# Mutations in a nanobody designed against SpaK

The target is the SPI-1 type III secretion system chaperone SpaK, from Enterobacterales.

Target sequence: MNIDIVSLVRLALVESGCDESLLGDFDAHSTISLDFENSPSLLISMVDDNVWIWSKICEAHETILRNNASAILEKIMGGCQFSITEQLQLTENEGYLELRGMVHPGYLESSQRFADALDEFFSHQEDFLRLIR

Starting nanobody, numbered sequentially rather than by an antibody scheme: EVQLVESGGGLVQPGGSLTLSCAASGSVSSIKKEAWYRQAPGKKRELVAGINILGFINYMDSVKGRFTISRDNAKNSVYLQMNSLRAEDTAVYYCAASDYVFRPDYDYWGQGTLVTVSS

In silico complex, binder last:
């Protein structure tokens, strides 16, 4: 057995201040969703033994891309440390713009490292939302 | 930059109640979690209660059932309702906040408000 993503997520949440008794059960074979009141959910999935952090940041309207293409490109080119490709991917799927990154194994070594990846992703998500208003 | 100002401390009898407030100003939209810490003379600072933007709340064991943390987003304020106070709750209480959701650290700290529980 390679990666226990459920344990990594649970421990990262507890260390960030979540009461462990309030956490439900996570299923490693399903997408884990961390839901925020005023932000898109942060999603965690296993695909072919790789861990992905991703979100559906907004509905994909043509004007969003047209009006913001240069700024989006610059943000993507700025990179992403936790991603194994050193960048996040922006794609369109089922009418939504999705932001996603495959987690470098070094960020799966401990709950502290995984928390760093989650915080970095959340920061990028906030940046993209601010950018496309 | 975020500035945190605590208020509501004071002298209270054992069994009494007190509400602490923490008002945030500055770049308050960056705040992802808040906490109350306390430090009694000669002791290490300890986490009392925390709350984050995921809606998770935690308490140290000795205050569970007696203290309640809450947040008012419109006022950018965090509160600590302290009931059934005991002498061992005497401490300087600090408000703390962080720009990070998942890291355990806190980036911003208030100057503290004194709570004394004494007959």
């Amino acid at each position: 057995m390679n990666i226990d993503i459920v344990s990594l997520v649970r421990l990262a949440l507890v260390e960030s201040g979540c009461d462990e008794s309030l956490l439900g059960d996570f299923d490693a074979h399903s997408t884990i969703s961390l839901d925020f009141e005023n932000s898109p959910s942060l999603l965690i999935s296993m695909v072919d033994d790789n861990v992905w952090i991703w979100s559906k940041i907004c509905e994909a309207h043509e004007t969003i891309l047209r009006n913001n293409a240069s700024a989006i490109l610059e943000k993507i080119m700025g990179g992403c440390q936790f991603s194994i490709t050193e960048q996040l991917q922006l794609t369109e799927n089922e009418g939504y713009l999705e932001l996603r990154g495959m987690v470098h194994p070094g960020y799966l070594e401990s709950s502290q490292r995984f928390a760093d990846a989650l915080d970095e992703f959340f920061s990028h998500q906030e940046d993209f939302l601010r950018l496309i208003r | 930059e975020v500035q945190l100002v605590e208020s509501g401390g004071g002298l209270v009898q054992p069994g009494g109640s007190l509400t602490l407030s923490c008002a945030a100003s500055g770049s308050v939209s960056s705040i992802k979690k808040e906490a109350w810490y306390r430090q009694a003379p000669g002791k290490k600072r300890e986490l009392v209660a925390g709350i984050n933007i995921l809606g998770f709340i935690n308490y140290m064991d000795s205050v569970k059932g007696r203290f309640t943390i809450s947040r008012d987003n419109a006022k950018n304020s965090v509160y600590l309702q302290m009931n059934s106070l005991r002498a061992e709750d005497t401490a300087v209480y600090y408000c703390a906040a962080s720009d990070y959701v998942f890291r355990p650290d806190y980036d911003y700290w208030g100057q503290g408000t004194l709570v004394t529980v004494s007959s």

All structures and outcomes here are computed predictions, and none has been tested experimentally.

## Candidate 1: Asn58→Thr, Phe102→Ile and Pro104→Ala

Calculations indicate that these mutations strongly disfavor complex formation relative to the starting design, which remains the baseline. There, Phe102 in the binder's CDR3 loop lies against target Leu13, Leu34, Leu42, Ala115, Leu118 and Asp119. Binder Asn58 meets target Gly17 and Asp19, while Pro104 grazes target Glu15. The candidate has no reliable bound structure. Isoleucine may underfill the largely hydrophobic pocket, but its effect is not isolated.

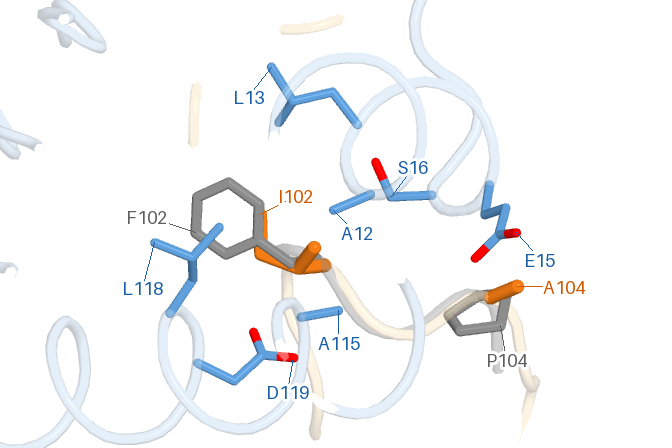
Phe102→Ile and Pro104→Ala near target Leu13, Glu15 and Leu118, with old side chains gray, new ones orange and target residues blue. Each close-up shows one of several predicted models, with close polar atoms joined by dashes; only those that persist from model to model count as bonds in the text.

## Candidate 2: Leu54→Trp

Within the binder, Leu54→Trp sharply decreases predicted affinity, so the baseline stands. Leu54, in CDR2, rests against target Leu34 and Phe36, whereas the tryptophan variant cannot be placed with confidence. The bulkier indole may not fit this patch with the rest of the binder as it is.

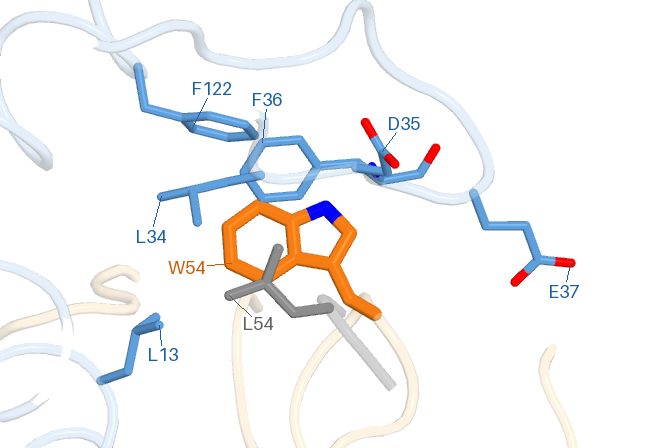
Leu54→Trp laid onto the earlier pose, near target Leu34, Phe36 and Phe122.

## Candidate 3: Leu54→Trp, Phe56→His and Tyr100→Arg

This combination seems to help predicted binding and becomes the baseline. The pose shifts, and binder Trp54 contacts target Leu22, Phe36 and Phe122. Where binder Phe56 touched target Leu13 and Cys18, histidine meets Asp19 and Leu22 and hydrogen-bonds to the Asp19 backbone. In CDR3, Arg100 keeps tyrosine's contact with target Asp119 and adds a salt bridge to Asp116 on the same acidic helix.

Binder Phe102 also gains target Cys18, Phe36 and Phe122, while binder Ile53, Asn58 and Val101 lose packing against target Phe36, Gly17 and Phe122, respectively. Tryptophan was unfavorable alone, so its fit appears to depend on the accompanying mutations.

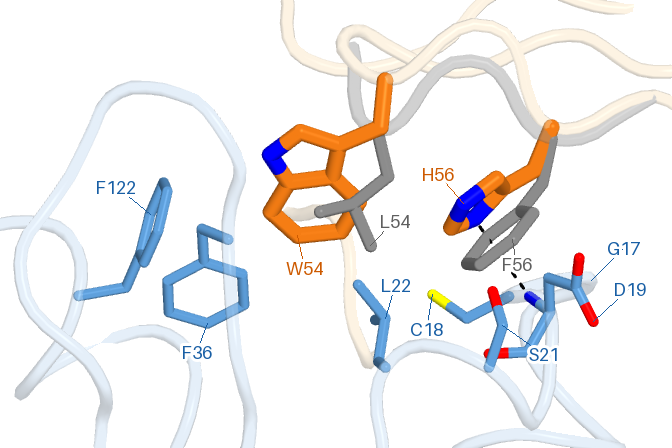
Phe56→His and Leu54→Trp near target Asp19, Leu22 and Phe36, with the old binder laid onto the new pose.

## Candidate 4: Ile53→Val and Phe102→Leu

The pair is a large predicted loss for binding and is discarded. In the baseline, Ile53 of CDR2 touches target Phe122, and binder Phe102 fills the adjoining pocket. No dependable complex emerges for the candidate. Both replacements are smaller but still hydrophobic, suggesting that size or shape matters at one or both positions.

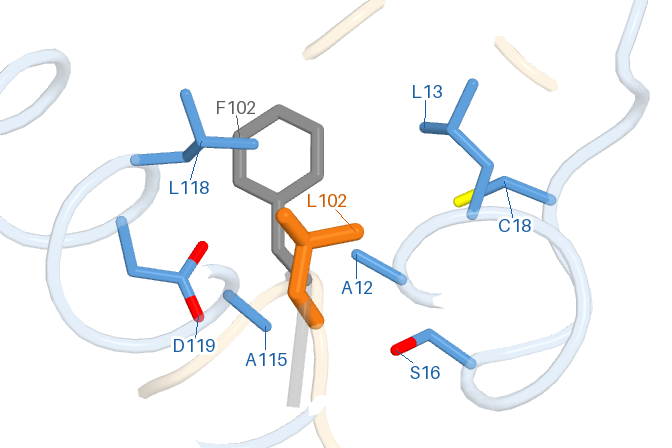
Phe102→Leu among target Leu13, Cys18, Ala115 and Leu118.

## Candidate 5: His56→Phe

For the reversion His56→Phe, the prediction is reduced binding, and histidine stays. Phenylalanine still touches target Asp19 and Leu22 but cannot hydrogen-bond to the Asp19 backbone. Binder Trp54 gains target Cys18, while binder Phe102 loses target Cys18, Phe36 and Phe122. Histidine's polar ring may therefore help seat both loops.

This candidate differs from candidate 2 only by binder Arg100, yet has a defined pose, which suggests that the arginine also contributes.

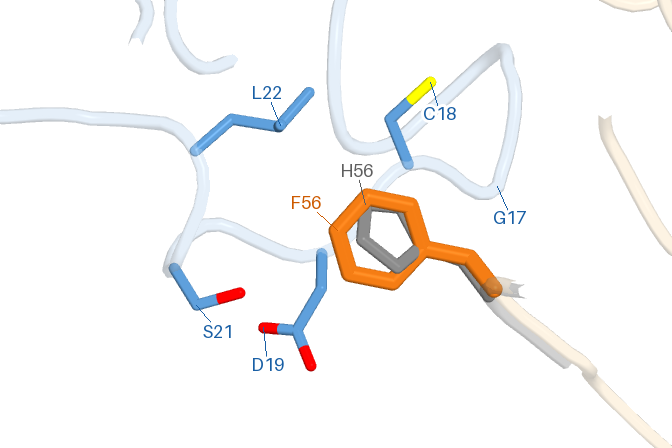
His56→Phe beside target Cys18, Asp19 and Leu22.

## Candidate 6: Arg100→Glu and Arg103→Gln

Calculations indicate that these CDR3 mutations strongly disfavor the complex, and neither is kept. Both baseline arginines form salt bridges with target Asp116. Binder Arg103 also lies against target Gln112 and Ala115, and its backbone hydrogen-bonds to target Asp119. The candidate's placement is uncertain, but removing positive charges and adding a negative one probably suits this acidic surface poorly.

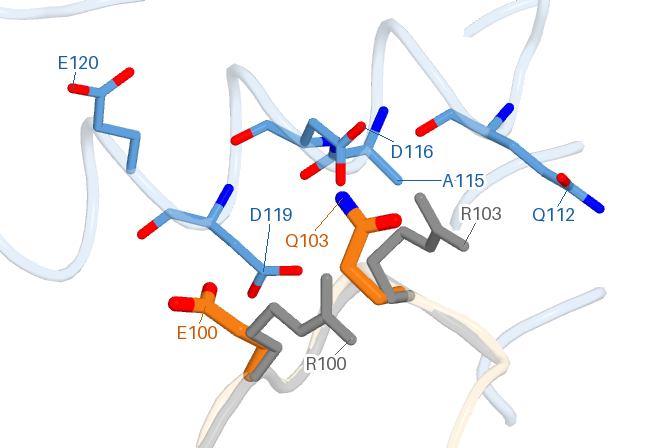
Arg103→Gln and Arg100→Glu laid onto the earlier pose, near target Asp116, Asp119 and Glu120.

## Candidate 7: Arg103→Lys

Within the binder, Arg103→Lys greatly decreases computed affinity and leaves no trustworthy pose, so arginine is retained. Because lysine is also positive, charge alone appears insufficient here. Arginine's longer reach and flat guanidinium group may be what let it pair with target Asp116 while lying along Gln112 and Ala115.

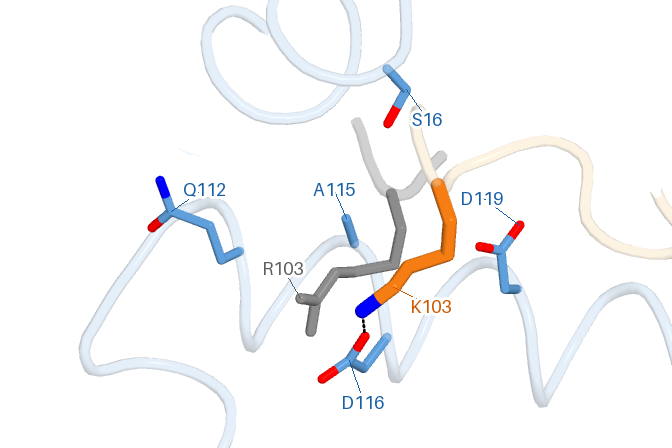
Arg103→Lys near target Gln112, Ala115 and Asp116.

## Candidate 8: Trp54→Met and Val101→Leu

These mutations seem to hurt predicted binding considerably, and the baseline is unchanged. Binder Met54 touches target Leu34 and Phe36, giving up tryptophan's contacts with Leu22 and Phe122. In CDR3, Leu101 keeps the backbone hydrogen bond to target Asp119 and reaches Phe36. Meanwhile, binder Phe102 loses target Cys18, Phe36 and Phe122 and gains Leu42. The new aliphatic contacts apparently fail to replace the aromatic packing, though either mutation could be responsible.

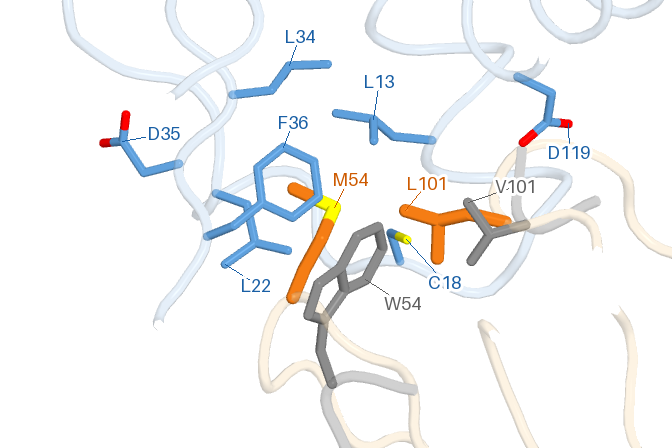
Trp54→Met and Val101→Leu near target Leu22, Leu34, Phe36 and Asp119.

## Candidate 9: Asn52→Val and Arg100→His

Together these mutations are a large loss for modelled binding and are dropped. Asn52 in CDR2 only brushes target Gly17 and Cys18, whereas binder Arg100 pairs with target Asp116. Histidine, shorter and mostly neutral, would be unlikely to keep that salt bridge, and valine might disturb CDR2. Without a reliable pose, the cause is unresolved.

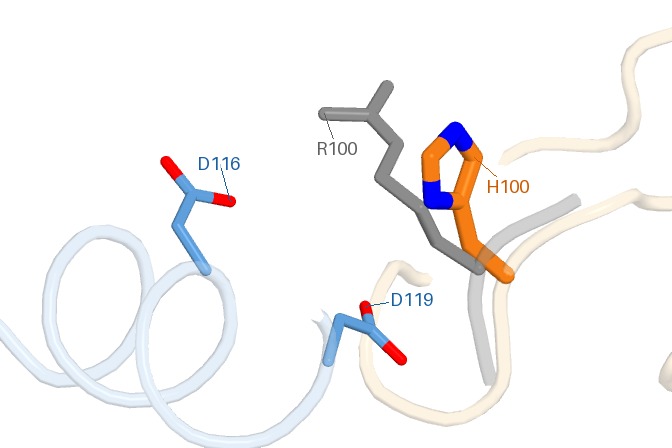
Arg100→His beside target Asp116 and Asp119.

## Candidate 10: His56→Ser

For His56→Ser, the prediction is much weaker binding, with no well-defined complex, so histidine remains. Serine can form hydrogen bonds but offers far less surface to target Asp19 and Leu22. Taken with the phenylalanine result, this suggests that the position benefits from both bulk and polarity.

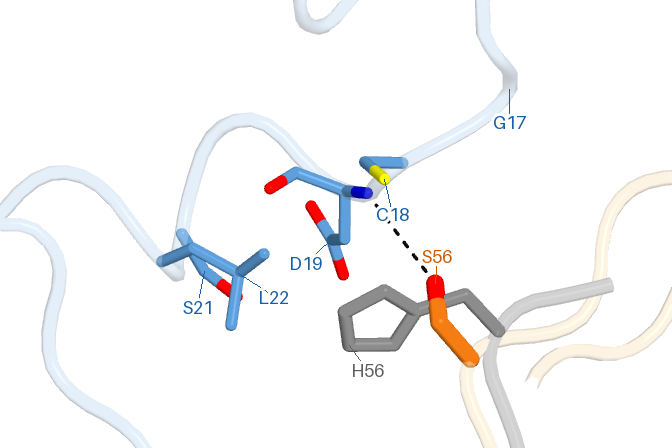
His56→Ser near target Cys18, Asp19 and Leu22.

## Candidate 11: Ile57→Thr and Asn58→Gln

Calculations indicate that this CDR2 pair favors complex formation, and both mutations enter the baseline. Binder position 57 has no consistent target contact before or after. Asn58 only skims target Gly17, while the longer glutamine settles against that loop residue. The added reach may explain the gain, although an indirect effect of threonine cannot be excluded.

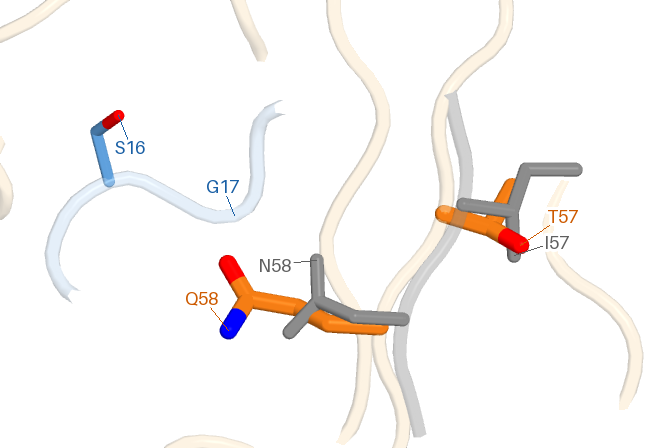
Asn58→Gln and Ile57→Thr with target Ser16 and Gly17.

## Candidate 12: Lys32→Arg, Trp54→Leu and His56→Ser

Within the binder, these mutations markedly decrease predicted affinity, and none is adopted. Lys32 in CDR1 touches target Phe122 and forms a salt bridge with Glu126. Arginine keeps the packing but loses the bridge and sits near target Arg130, a potentially repulsive arrangement.

Binder Leu54 retains tryptophan's partners, and Ser56 keeps the hydrogen bond to the target Asp19 backbone but loses Leu22. Added contacts from binder Val101 to target Phe122 and from binder Phe102 to target Leu42 evidently do not compensate.

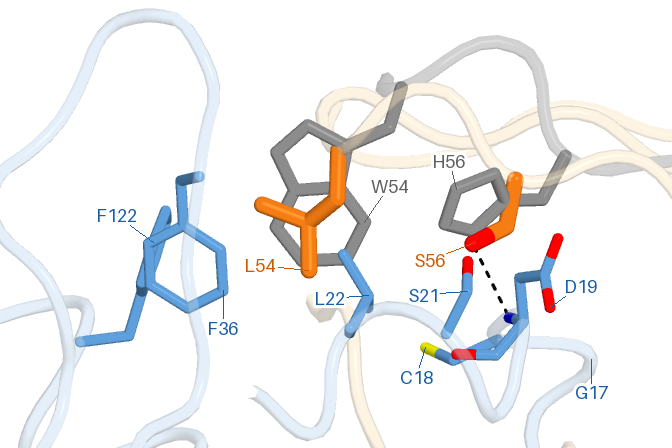
His56→Ser and Trp54→Leu near target Asp19, Leu22, Phe36 and Phe122.

## Candidate 13: Lys32→Tyr, Arg100→His and Arg103→Thr

This set seems to hurt computed binding severely, so the baseline holds. Binder Tyr32 still touches target Phe122 but trades the Glu126 salt bridge for a hydrogen bond to target Arg130. Binder His100 and Thr103 remain against the acidic helix, and threonine adds a hydrogen bond to target Asp119, but both bridges to Asp116 disappear. Target Phe122 also exchanges binder Ile53 for Val101. Neutral hydrogen bonds appear to be poor substitutes for these charge pairs.

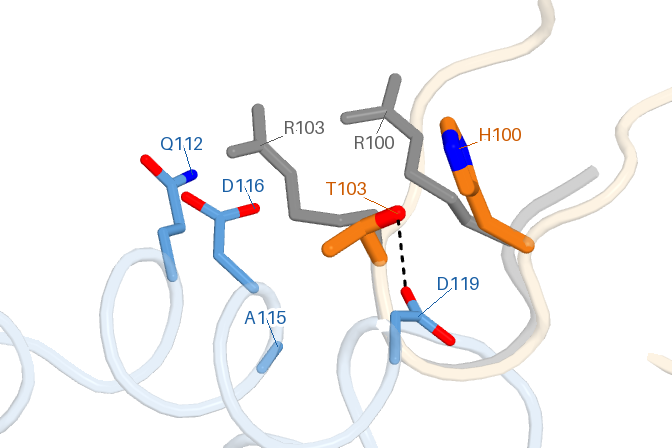
Arg103→Thr and Arg100→His beside target Ala115, Asp116 and Asp119.

## Candidate 14: Arg100→Asp, Val101→Leu and Phe102→Val

These CDR3 mutations are a large predicted loss for binding and are set aside. The bound arrangement is uncertain, so any explanation rests on the baseline contacts. Aspartate would put a negative charge near target Asp116 and Asp119, and valine would fill little of the phenylalanine pocket. Binder Val101 bonds to target Asp119 through its backbone, which leucine could also do.

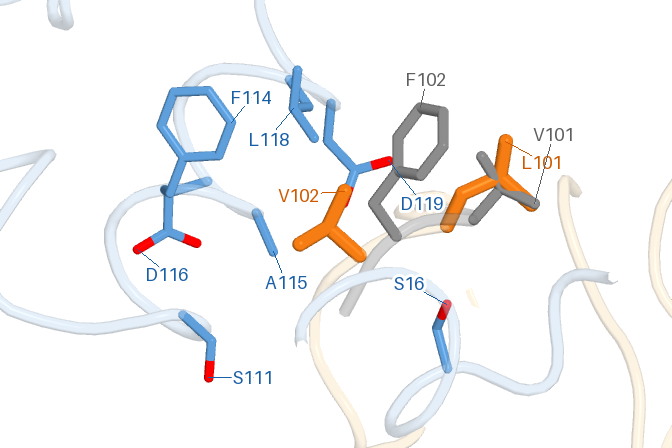
Phe102→Val and Val101→Leu laid onto the earlier pose, near target Ala115, Leu118 and Asp119.

## Candidate 15: Pro104→Lys

For Pro104→Lys, the prediction is enhanced binding, and the candidate becomes the baseline. This CDR3 proline makes only glancing contact with target Glu15, Ser16 and Gln112. Lysine lies against Glu15 and Gln112 and hydrogen-bonds to the latter through its own backbone, plausibly using the amide hydrogen that proline lacks. Its charge may also suit Glu15, although no salt bridge is seen.

In this model, binder Arg103 also hydrogen-bonds to target Gln112, while binder Arg100 touches target Asp119 without bridging to Asp116.

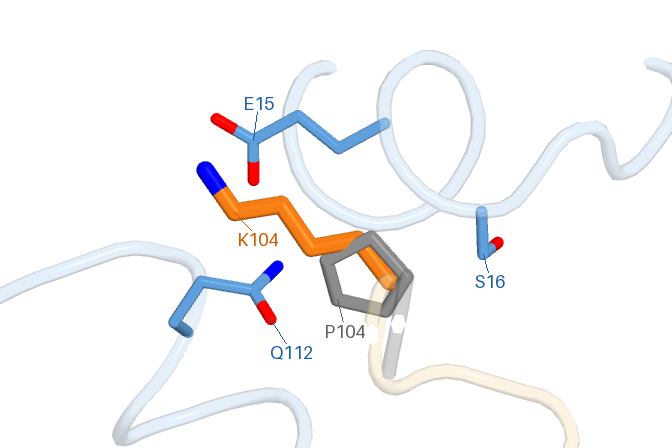
Pro104→Lys beside target Glu15, Ser16 and Gln112.

## Candidate 16: Trp54→Met, Arg100→Val and Val101→Met

Calculations indicate that these mutations strongly disfavor association, and they are not carried forward. No credible pose is found. The binder gives up the indole against target Leu22, Phe36 and Phe122 and a positive charge beside target Asp119. Either loss could matter, as could the longer side chain at binder position 101, where valine contributed a backbone hydrogen bond.

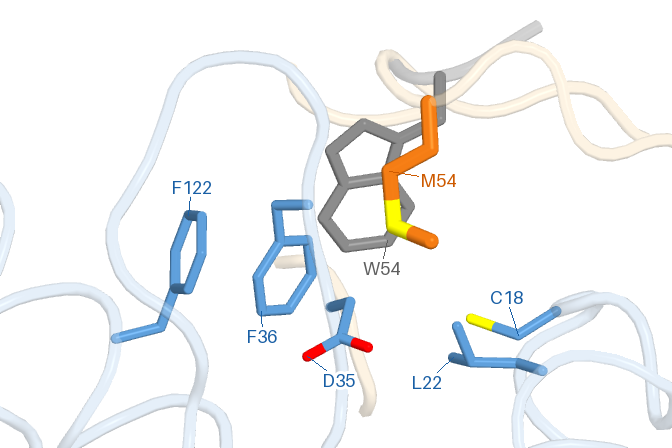
Trp54→Met near target Leu22, Phe36 and Phe122.

## Candidate 17: Trp54→Leu, Gln58→Asn and Lys104→Pro

Within the binder, these reversions greatly decrease expected affinity, and the baseline is kept. Binder Leu54 holds target Leu22 and Phe36 but loses Phe122, which binder Val101 now touches. Asn58 still meets target Gly17. Pro104 gives up lysine's packing and its hydrogen bond to target Gln112, and binder Arg103 loses its bond to that residue's backbone. The decline may thus arise in both loops.

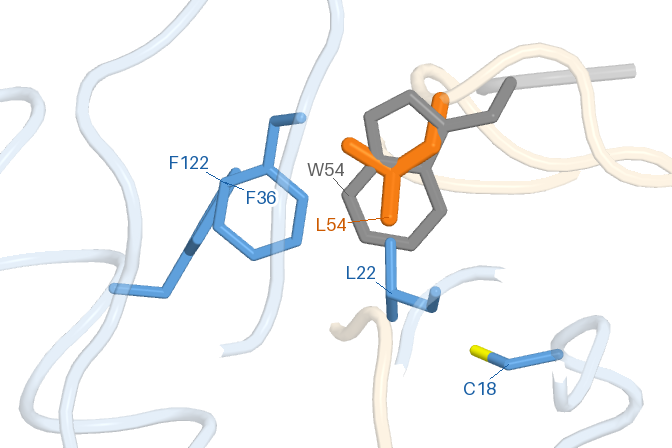
Trp54→Leu near target Cys18, Leu22, Phe36 and Phe122.

## The final design and what SpaK favors

Candidate 15 is the best design overall and is predicted to bind far better than the start. It carries Leu54→Trp, Phe56→His, Ile57→Thr, Asn58→Gln, Tyr100→Arg and Pro104→Lys, and its interface is modelled with confidence.

Final sequence: EVQLVESGGGLVQPGGSLTLSCAASGSVSSIKKEAWYRQAPGKKRELVAGINIWGHTQYMDSVKGRFTISRDNAKNSVYLQMNSLRAEDTAVYYCAASDRVFRKDYDYWGQGTLVTVSS

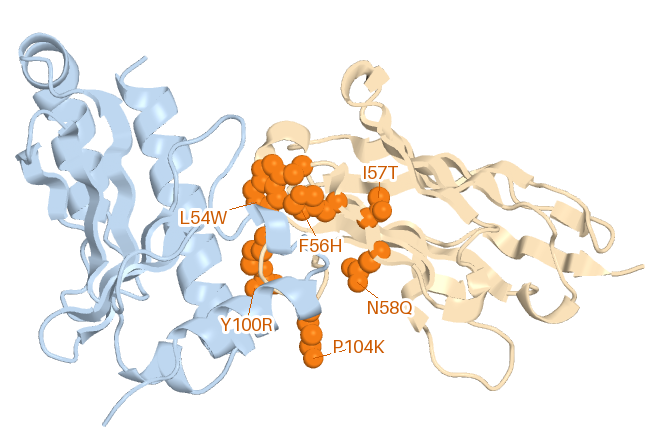
The final complex, with the target pale blue, the binder pale orange and side chains that differ from the start as orange spheres.

The predictions favor an aromatic core. Binder Phe102 fills the pocket around target Leu13, Leu34 and Leu118, although it is never mutated alone. Binder Trp54 covers target Leu22, Phe36 and Phe122, with Ile53 alongside, and is favored in the company of binder His56 and Arg100. At the target's Gly17–Asp19 loop, the preferred binder residues are a hydrogen-bonding ring at 56 and glutamine at 58, the latter introduced with Thr57.

Around this core, the predictions favor positive side chains: binder Lys32 at target Glu126, Arg100 and Arg103 along the target helix bearing Asp116 and Asp119, and Lys104 at target Glu15 and Gln112. The backbone of binder residues 101–103 anchors CDR3 to target Asp119.

The predictions argue against lysine at binder position 103, phenylalanine or serine at 56, and proline at 104. Combined mutations also caution against shrinking the aromatic core or placing neutral or acidic residues at binder positions 32, 100 and 103.